User: The target is D-dopachrome decarboxylase from Neoheterodontei, possibly just one domain of it: MPLCFIYTNLKSECFGEDFEENFISCLADTLSKPKDRITVILNAGSRMTYAGEKQDGVLCQIHSIGVFDQERNPDYFHKLCSWLSAETKLEPSRITLQFIDLPAHMVKKGL

The starting binder is a nanobody, numbered sequentially along its chain: EVQLVESGGGLVQPGGSLRLSCTASGMISSIFSMGWYRQAPGNQRELAATISSSGIPVYADSVKGRFTISRDKNTVYLQMNSLKPEDTAVYYCHLVEDRGDGGWKDYWGQGTQVTVSS

Predicted complex (target, then binder):
Amino acid sequence: MPLCFIYTNLKSECFGEDFEENFISCLADTLSKPKDRITVILNAGSRMTYAGEKQDGVLCQIHSIGVFDQERNPDYFHKLCSWLSAETKLEPSRITLQFIDLPAHMVKKGL
Amino acid sequence: EVQLVESGGGLVQPGGSLRLSCTASGMISSIFSMGWYRQAPGNQRELAATISSSGIPVYADSVKGRFTISRDKNTVYLQMNSLKPEDTAVYYCHLVEDRGDGGWKDYWGQGTQVTVSS
Repeated sequence: MPLCFIYTNLKSECFGEDFEENFISCLADTLSKPKDRITVILNAGSRMTYAGEKQDGVLCQIHSIGVFDQERNPDYFHKLCSWLSAETKLEPSRITLQFIDLPAHMVKKGL
Repeated sequence: EVQLVESGGGLVQPGGSLRLSCTASGMISSIFSMGWYRQAPGNQRELAATISSSGIPVYADSVKGRFTISRDKNTVYLQMNSLKPEDTAVYYCHLVEDRGDGGWKDYWGQGTQVTVSS
């Protein structure tokens, strides 16, 4: 079950109401996961510094089971950073992606 | 240092085509991606197309089906077909170098003007 947290100082108004669903579609295609297993949480308007300065930036953390490895991650970074760059109008240097690999026993969906 | 030299811009009629090229020179250890961003007057610079070292392209929605990005070694090409007046912009070559420490470094060209006259 992929879980994606987006933190940004960009205002909520910079994101269309379909942003999360569109990003879920991007994630589903990129990670080869069903859309109904992906959650995106957008934290817009956060107080943050980026690269040690007060400038616009995006931090995107993605937690998932069994999709991240050294061979596949470069293409994931390329696709997701480029998608986020197009959507936010930020240059790639303002976007940070972190992948967190989870063992299956560390994650349980509630009943 | 790394330098990016663009060419192929110019004036073209709506519906026409142009082919941009950009060659990277200098000491580059590992290219993560090369691509094109564009900037119209009064707008922010935005992605047009980019291609990874493994050959995976990504396009902005506004250019999908009309633009094709390709790469041969240190040279990236942008074939622009069915050009529209809204494609008028300065097109900047962009290169991302993989630095090996979990980060990357951006390089930008000086830009080439594309003008689609109405």

All structures and effects on binding here are computed, with nothing measured in an assay.

If I introduce Asp106→Thr into the nanobody, does predicted binding go down?

Expert: No, it goes up. In CDR3, Asp106 only grazes the target's Ser93, whereas threonine rests against it, which may explain the gain. Elsewhere, the binder's Thr50 trades packing on target His78 for a hydrogen bond to Ser82, and its Trp108 gains one to target Glu91. This mutant becomes the current lead.

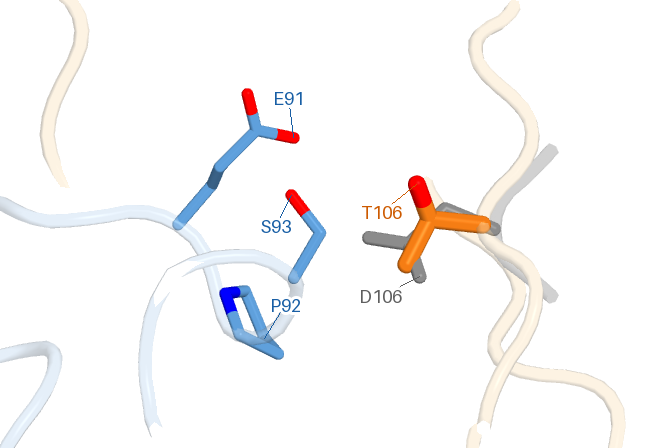
Asp106→Thr beside Glu91, Pro92 and Ser93, with the old side chain gray, the new one orange and target residues blue. In every panel, a dashed line is a polar contact in that particular model; the text counts only contacts that most of the models share.

User: If the Ser52→Asn mutant were made, would it lose grip on the target?

Expert: No, its modelled grip stays about the same. This CDR2 residue still packs on the target's His78, but exchanges a backbone hydrogen bond with that histidine for a hydrogen bond to target Asp75. The binder's Thr50 and Trp108 lose their new hydrogen bonds, and Thr50 returns to His78. The changes seem to balance, and the lead keeps serine.

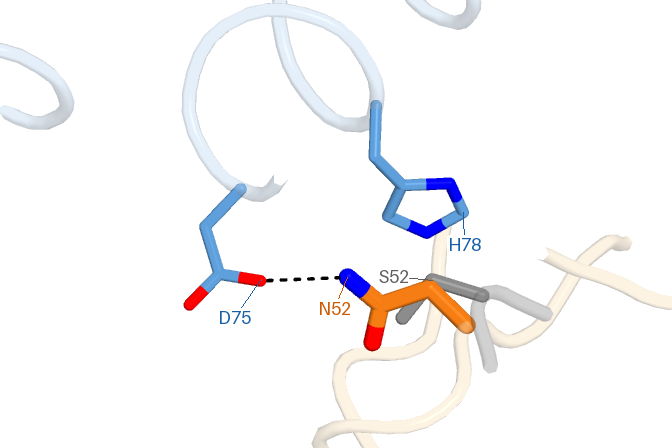
Ser52→Asn with the target's Asp75 and His78.

User: Rate Thr50→Ser: helps, hurts, or neutral?

Expert: It hurts badly in the prediction. Thr50, in CDR2, hydrogen-bonds to the target's Ser82, and with serine there the nanobody cannot be placed reliably. Serine keeps the hydroxyl, so threonine's methyl group probably matters, perhaps by filling space or orienting the bond. Threonine stays.

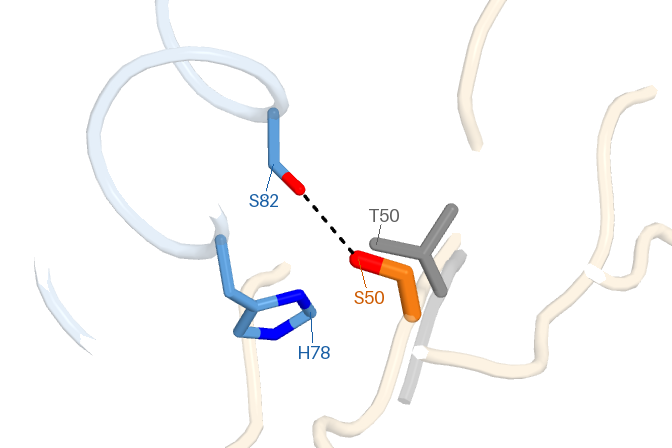
Thr50→Ser near the target's His78 and Ser82.

User: Should I expect Ser54→Gly to leave binding intact, or change it?

Expert: Expect a large change for the worse. Ser54, also in CDR2, hydrogen-bonds to the target's Asp75, and the glycine mutant has no dependable binding pose. Glycine removes a hydroxyl well suited to a carboxylate and makes the backbone more flexible, and either could be responsible. The mutation is dropped.

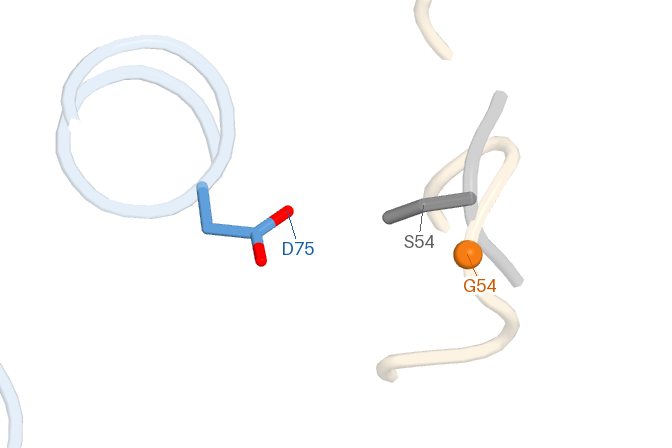
Ser54→Gly with the target's Asp75.

User: For His94→Arg, which way does predicted binding move, if at all?

Expert: Downward: it deteriorates. Both side chains pack on the target's Pro92 from the base of CDR3. The binder's Arg45 gains a salt bridge to target Glu91, but its Trp108 loses both packing and hydrogen bonding there, and its Thr50 shifts from Ser82 to His78. A long, charged side chain may be a poor partner for proline's nonpolar ring. The lead is unchanged.

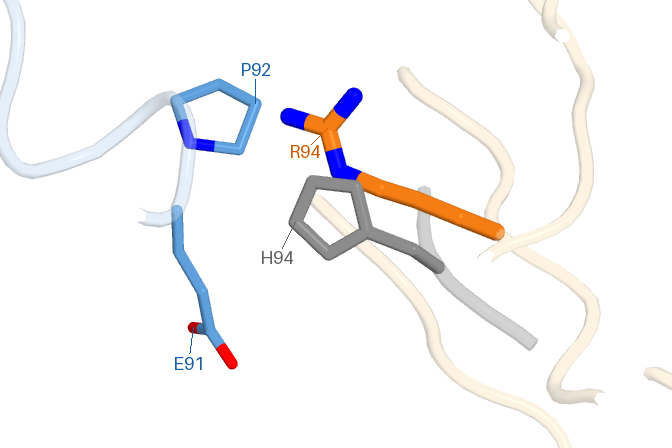
His94→Arg beside the target's Glu91 and Pro92.

User: Is the computed effect of Ile51→Ser on affinity positive, negative, or null?

Expert: Strongly negative. Ile51, in CDR2, only brushes the target's His78, yet the mutant yields no trustworthy complex. So faint a contact does not explain that. This position usually faces the nanobody's core, so isoleucine may support the loop from within. It is retained.

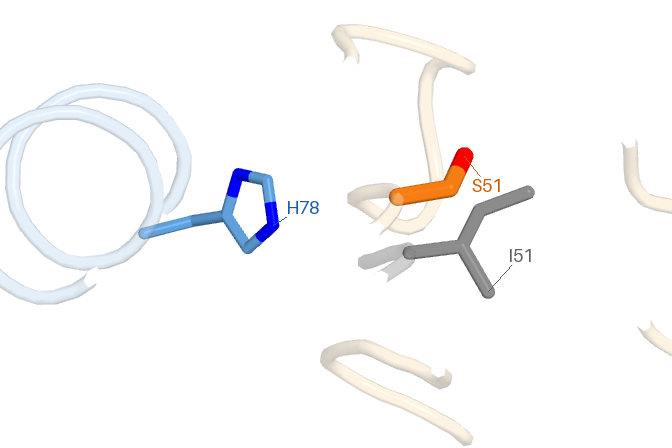
Ile51→Ser near the target's His78.

User: And if I introduce Thr50→Tyr, does binding go down?

Expert: Yes, it is predicted to drop sharply. Threonine's hydrogen bond to the target's Ser82 gives way to a complex too uncertain to interpret. A large ring may not fit so close to the target helix. Since serine also fares badly, the position seems to need threonine's particular size and shape, and the lead keeps it.

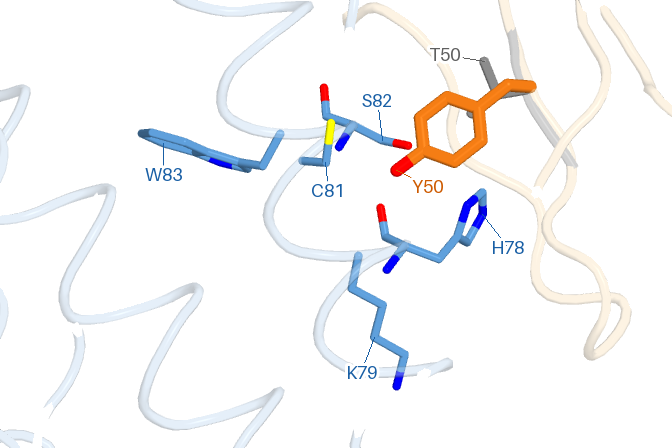
Thr50→Tyr overlaid on the current lead's pose, with the target's His78, Lys79, Cys81, Ser82 and Trp83.

User: Would the Ile51→Thr mutant lose grip on the target?

Expert: Yes, its modelled grip loosens greatly. Isoleucine has only that glancing contact with target His78, but again no convincing pose emerges without it. Threonine is branched like isoleucine, though smaller and polar, so branching alone appears insufficient. This mutant is set aside.

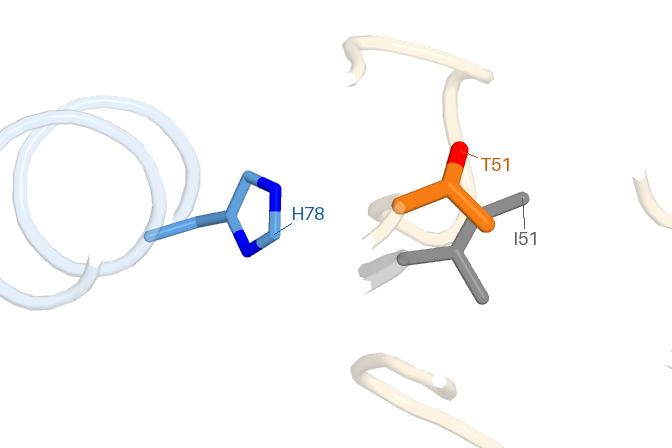
Ile51→Thr with the target's His78.

User: How would you rate Ser52→Glu: helpful, harmful, or neutral?

Expert: Very harmful, by the prediction. Serine sits against the target's His78 with a backbone hydrogen bond, while the glutamate mutant has no well-defined placement. Neutral asparagine is tolerated and bonds to target Asp75, so glutamate plausibly brings a repelling charge near that aspartate, or is simply too long. Serine remains.

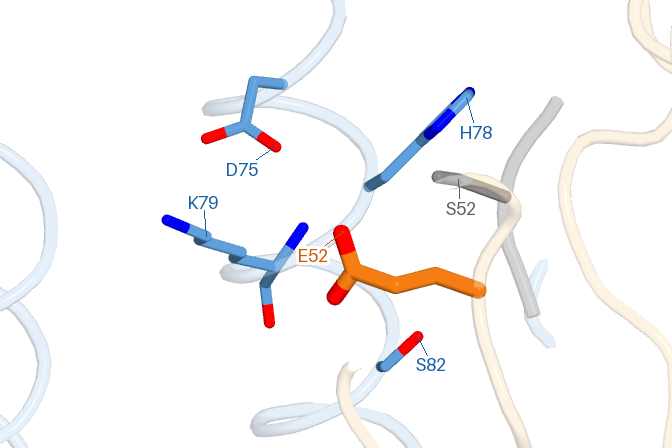
Ser52→Glu among the target's Asp75, His78, Lys79 and Ser82.

User: Should I expect Ser33→Ala to preserve binding, or change it?

Expert: Expect it to change for the worse. Ser33, in CDR1, makes only marginal contact with the target's His78, and with alanine the pose becomes uncertain. The contacts offer little explanation, though trimming the side chain leaves even less to reach the target. Alanine is not adopted.

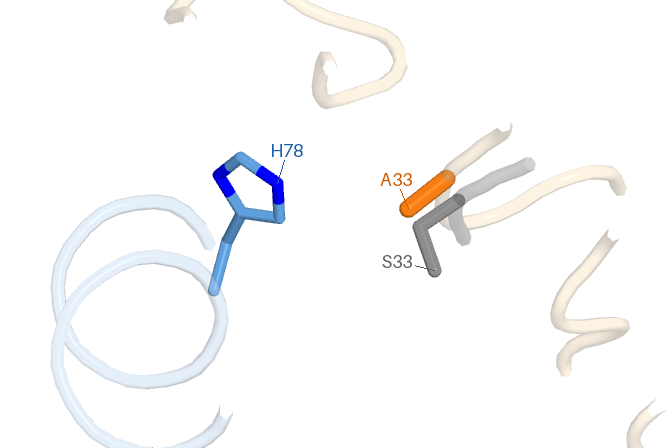
Ser33→Ala near the target's His78.

User: For Ile51→Leu, indicate the direction of any predicted change in binding.

Expert: Steeply downward. Leucine matches isoleucine in size and nonpolar character, yet a design with a light touch on target His78 becomes one with no reliable pose. Hydrophobicity alone is apparently not enough, and the exact shape may set how CDR2 sits. The lead keeps Ile51.

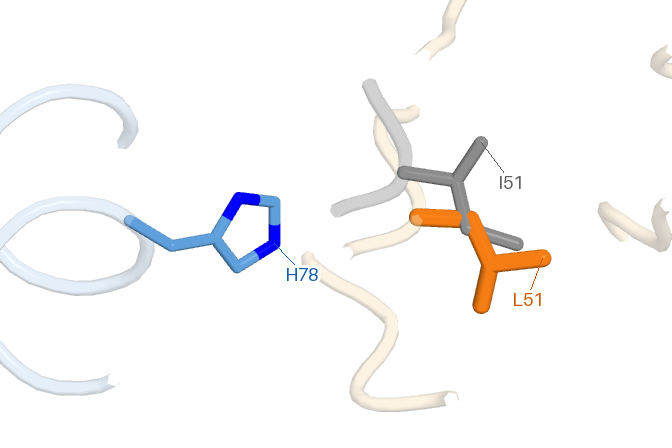
Ile51→Leu beside the target's His78.

User: Is Phe32→Trp positive, negative, or null for computed affinity?

Expert: Negative, by a wide margin. Phe32, in CDR1, lies against the target's Pro74, Phe77 and His78, a ring-rich patch that suits an aromatic partner. Tryptophan is aromatic too, but gives no credible pose, suggesting that its fused rings are too broad for this spot. Phenylalanine stays.

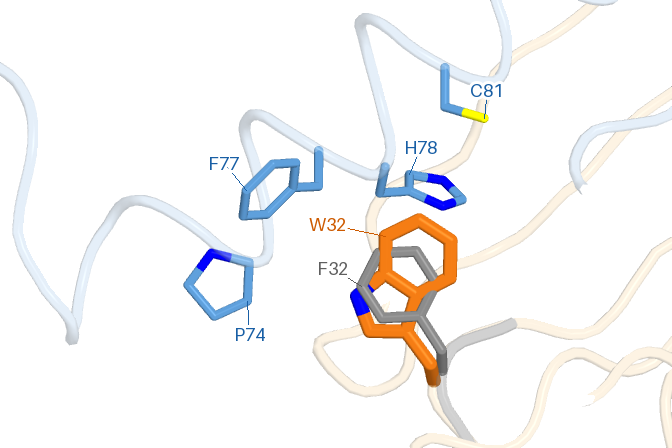
Phe32→Trp with the target's Pro74, Phe77, His78 and Cys81.

User: If I introduce Thr106→Asn, does predicted binding go down?

Expert: Yes, it drops. Threonine packs against the target's Ser93, which asparagine scarcely reaches. The binder's Thr50 and Trp108 lose their hydrogen bonds, although Thr50 regains packing on target His78 and Arg45 forms a salt bridge with target Glu91. As asparagine is uncharged, threonine's edge over aspartate probably owes more to fit than to removing a charge. Threonine is kept.

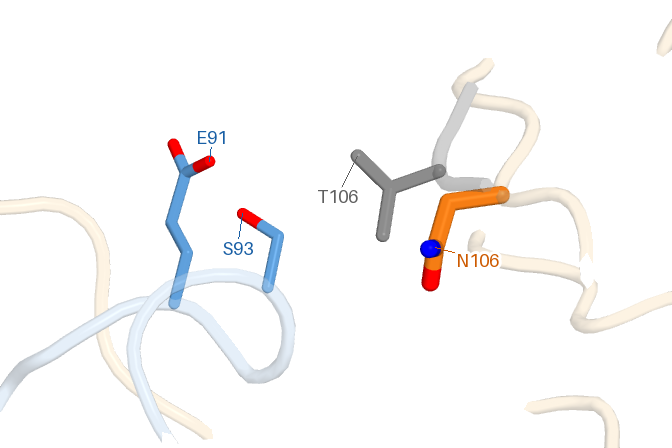
Thr106→Asn beside the target's Glu91 and Ser93.

User: If the Phe32→Asp mutant were made, would its grip weaken?

Expert: Yes, its predicted grip would weaken severely. The ring that covers the target's Pro74, Phe77 and His78 is gone, and no clear binding arrangement is found. A short, charged side chain is presumably unable to cover that largely nonpolar patch and costly to bury against it. The lead stands.

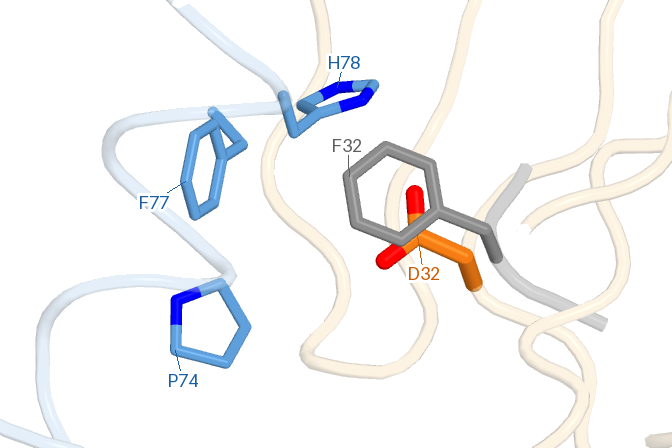
Phe32→Asp with the target's Pro74, Phe77 and His78.

User: Rate His94→Leu: helps, hurts, or neutral?

Expert: It helps greatly in the prediction. Leucine packs on the target's Pro92 just as histidine does, and the other contacts are unchanged, so they do not account for the size of the gain. A likely reason is that a nonpolar side chain suits the proline ring better than polar histidine or charged arginine. This mutant, carrying Leu94 and Thr106, is now the current lead.

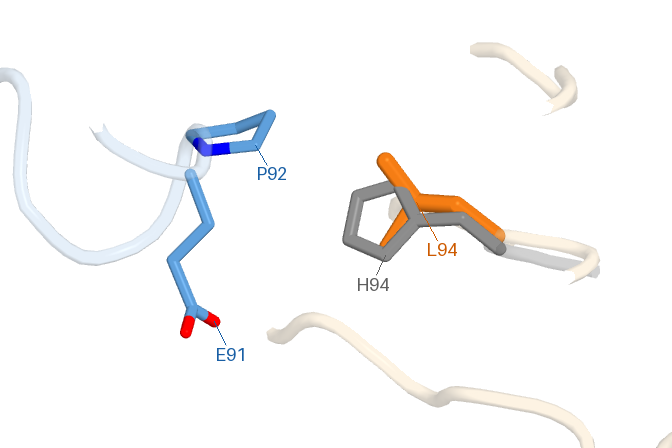
His94→Leu beside the target's Glu91 and Pro92.

User: Should I expect Ile51→Asn to leave binding intact, or change it?

Expert: Expect a change for the worse. The pose survives, with asparagine skimming the target's His78 as isoleucine does, so the contacts leave the loss unexplained. It fits the idea that Ile51 shapes the loop. The loss is milder than with the other replacements, but this mutant also carries Leu94, so they are not directly comparable. Isoleucine remains.

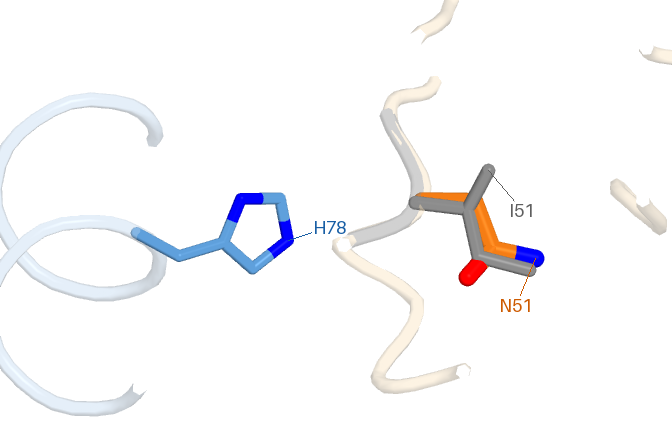
Ile51→Asn near the target's His78.

User: For Ser33→Trp, what is the direction of any change in modelled binding?

Expert: Upward: it improves. Where serine hardly reaches the target's His78, tryptophan packs against Phe77, His78 and Cys81, apparently covering surface that serine and alanine are too small to reach.

The neighbors adjust. The binder's Phe32 leaves His78, and its Ser52 and Ile56 lose their backbone hydrogen bonds with that residue, while its Thr50 gains a hydrogen bond to it. Binder Val58 now packs on target Lys79, and binder Asp61 comes near the like-charged target Glu87. Trp33 joins Leu94 and Thr106 in the current lead.

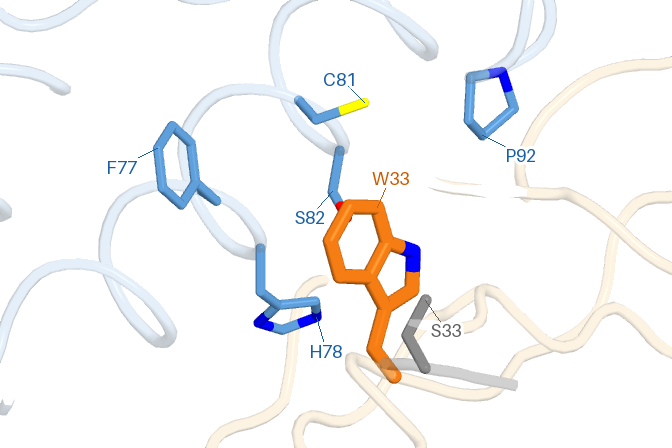
Ser33→Trp with the target's Phe77, His78, Cys81, Ser82 and Pro92.

User: Is the predicted effect of the reversion Thr106→Asp positive, negative, or null?

Expert: Essentially null. In this lead, threonine only grazes the target's Pro92 and Ser93. Aspartate packs on Ser93 and hydrogen-bonds to it, including its backbone, but sits near the negative charge of target Glu91. The binder's Trp104 gains packing on target Ile95, its Tyr37 loses packing on Pro92, and its Asp61 moves away from Glu87. These shifts seem to cancel, so threonine's earlier advantage appears to depend on the rest of the design. The lead keeps Thr106.

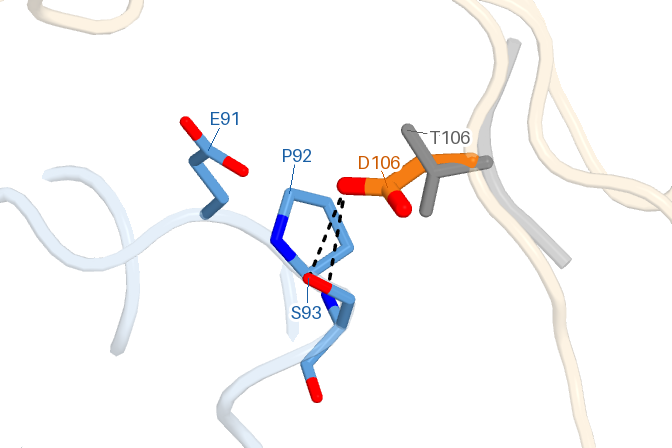
Thr106→Asp beside the target's Glu91, Pro92 and Ser93.

User: If I introduce Phe32→Tyr, does predicted binding go down?

Expert: No, it holds roughly steady. Phenylalanine now packs on the target's Pro74 and Phe77, while tyrosine keeps only Pro74, and the binder's Asp61 no longer lies near target Glu87. A single aromatic ring seems acceptable here, although tyrosine, unlike tryptophan and aspartate, is assessed with Trp33 and Leu94 present. Phe32 stays.

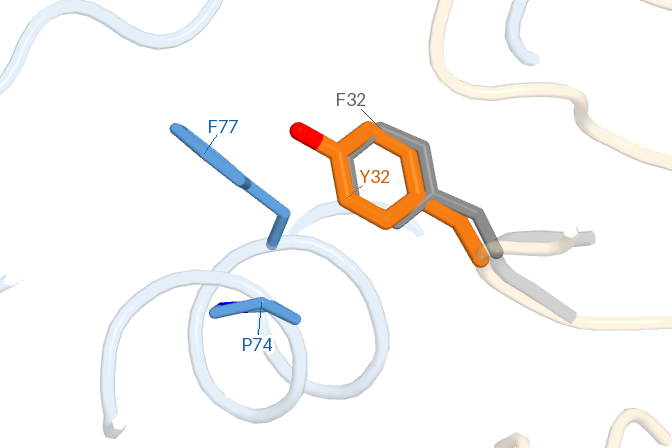
Phe32→Tyr with the target's Pro74 and Phe77.

User: Which design is best overall?

Expert: The nanobody with Ser33→Trp, His94→Leu and Asp106→Thr, which has a confidently modelled interface and is predicted to bind far better than the start: EVQLVESGGGLVQPGGSLRLSCTASGMISSIFWMGWYRQAPGNQRELAATISSSGIPVYADSVKGRFTISRDKNTVYLQMNSLKPEDTAVYYCLLVEDRGDGGWKTYWGQGTQVTVSS

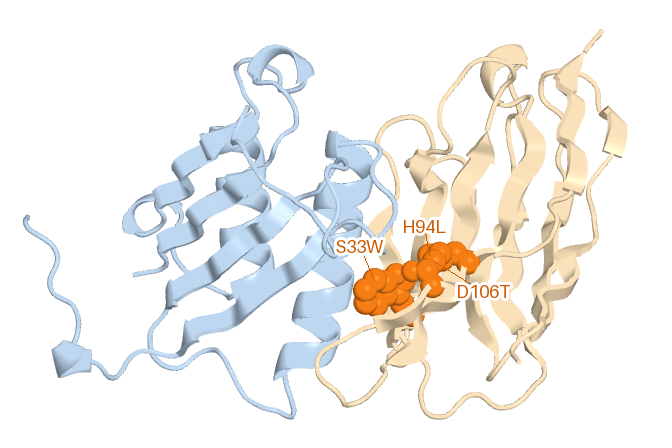
The final complex, with the target pale blue, the binder pale orange and the side chains that differ from the start as orange spheres.

User: What does this target want from a binder?

Expert: The predictions favor nonpolar cover on two patches. On the target's helix, Pro74, Phe77, His78 and Cys81 are met by a single aromatic ring at binder position 32 and tryptophan at 33. In the target's loop, Pro92 favors leucine at 94, with the binder's Tyr37, Val96 and Trp104 packing there too. Threonine at 106 helps initially but matters little in the final design.

In CDR2, they favor small, neutral hydrogen-bonding side chains: Thr50 for the target's His78 and Ser82, and serine or asparagine at 52 plus Ser54 for its Asp75. Ile51 is best left alone despite its minimal contact. The framework also contributes, with Tyr37 bonding to target Ser85, Glu46 pairing with Lys89, Leu47 packing on Ser82 and Ala86, and Trp108 on Glu91, though none of these is tested by mutation.

The predictions disfavor tryptophan or aspartate at binder position 32, alanine at 33, serine or tyrosine at 50, glutamate at 52, glycine at 54, arginine at 94 and asparagine at 106.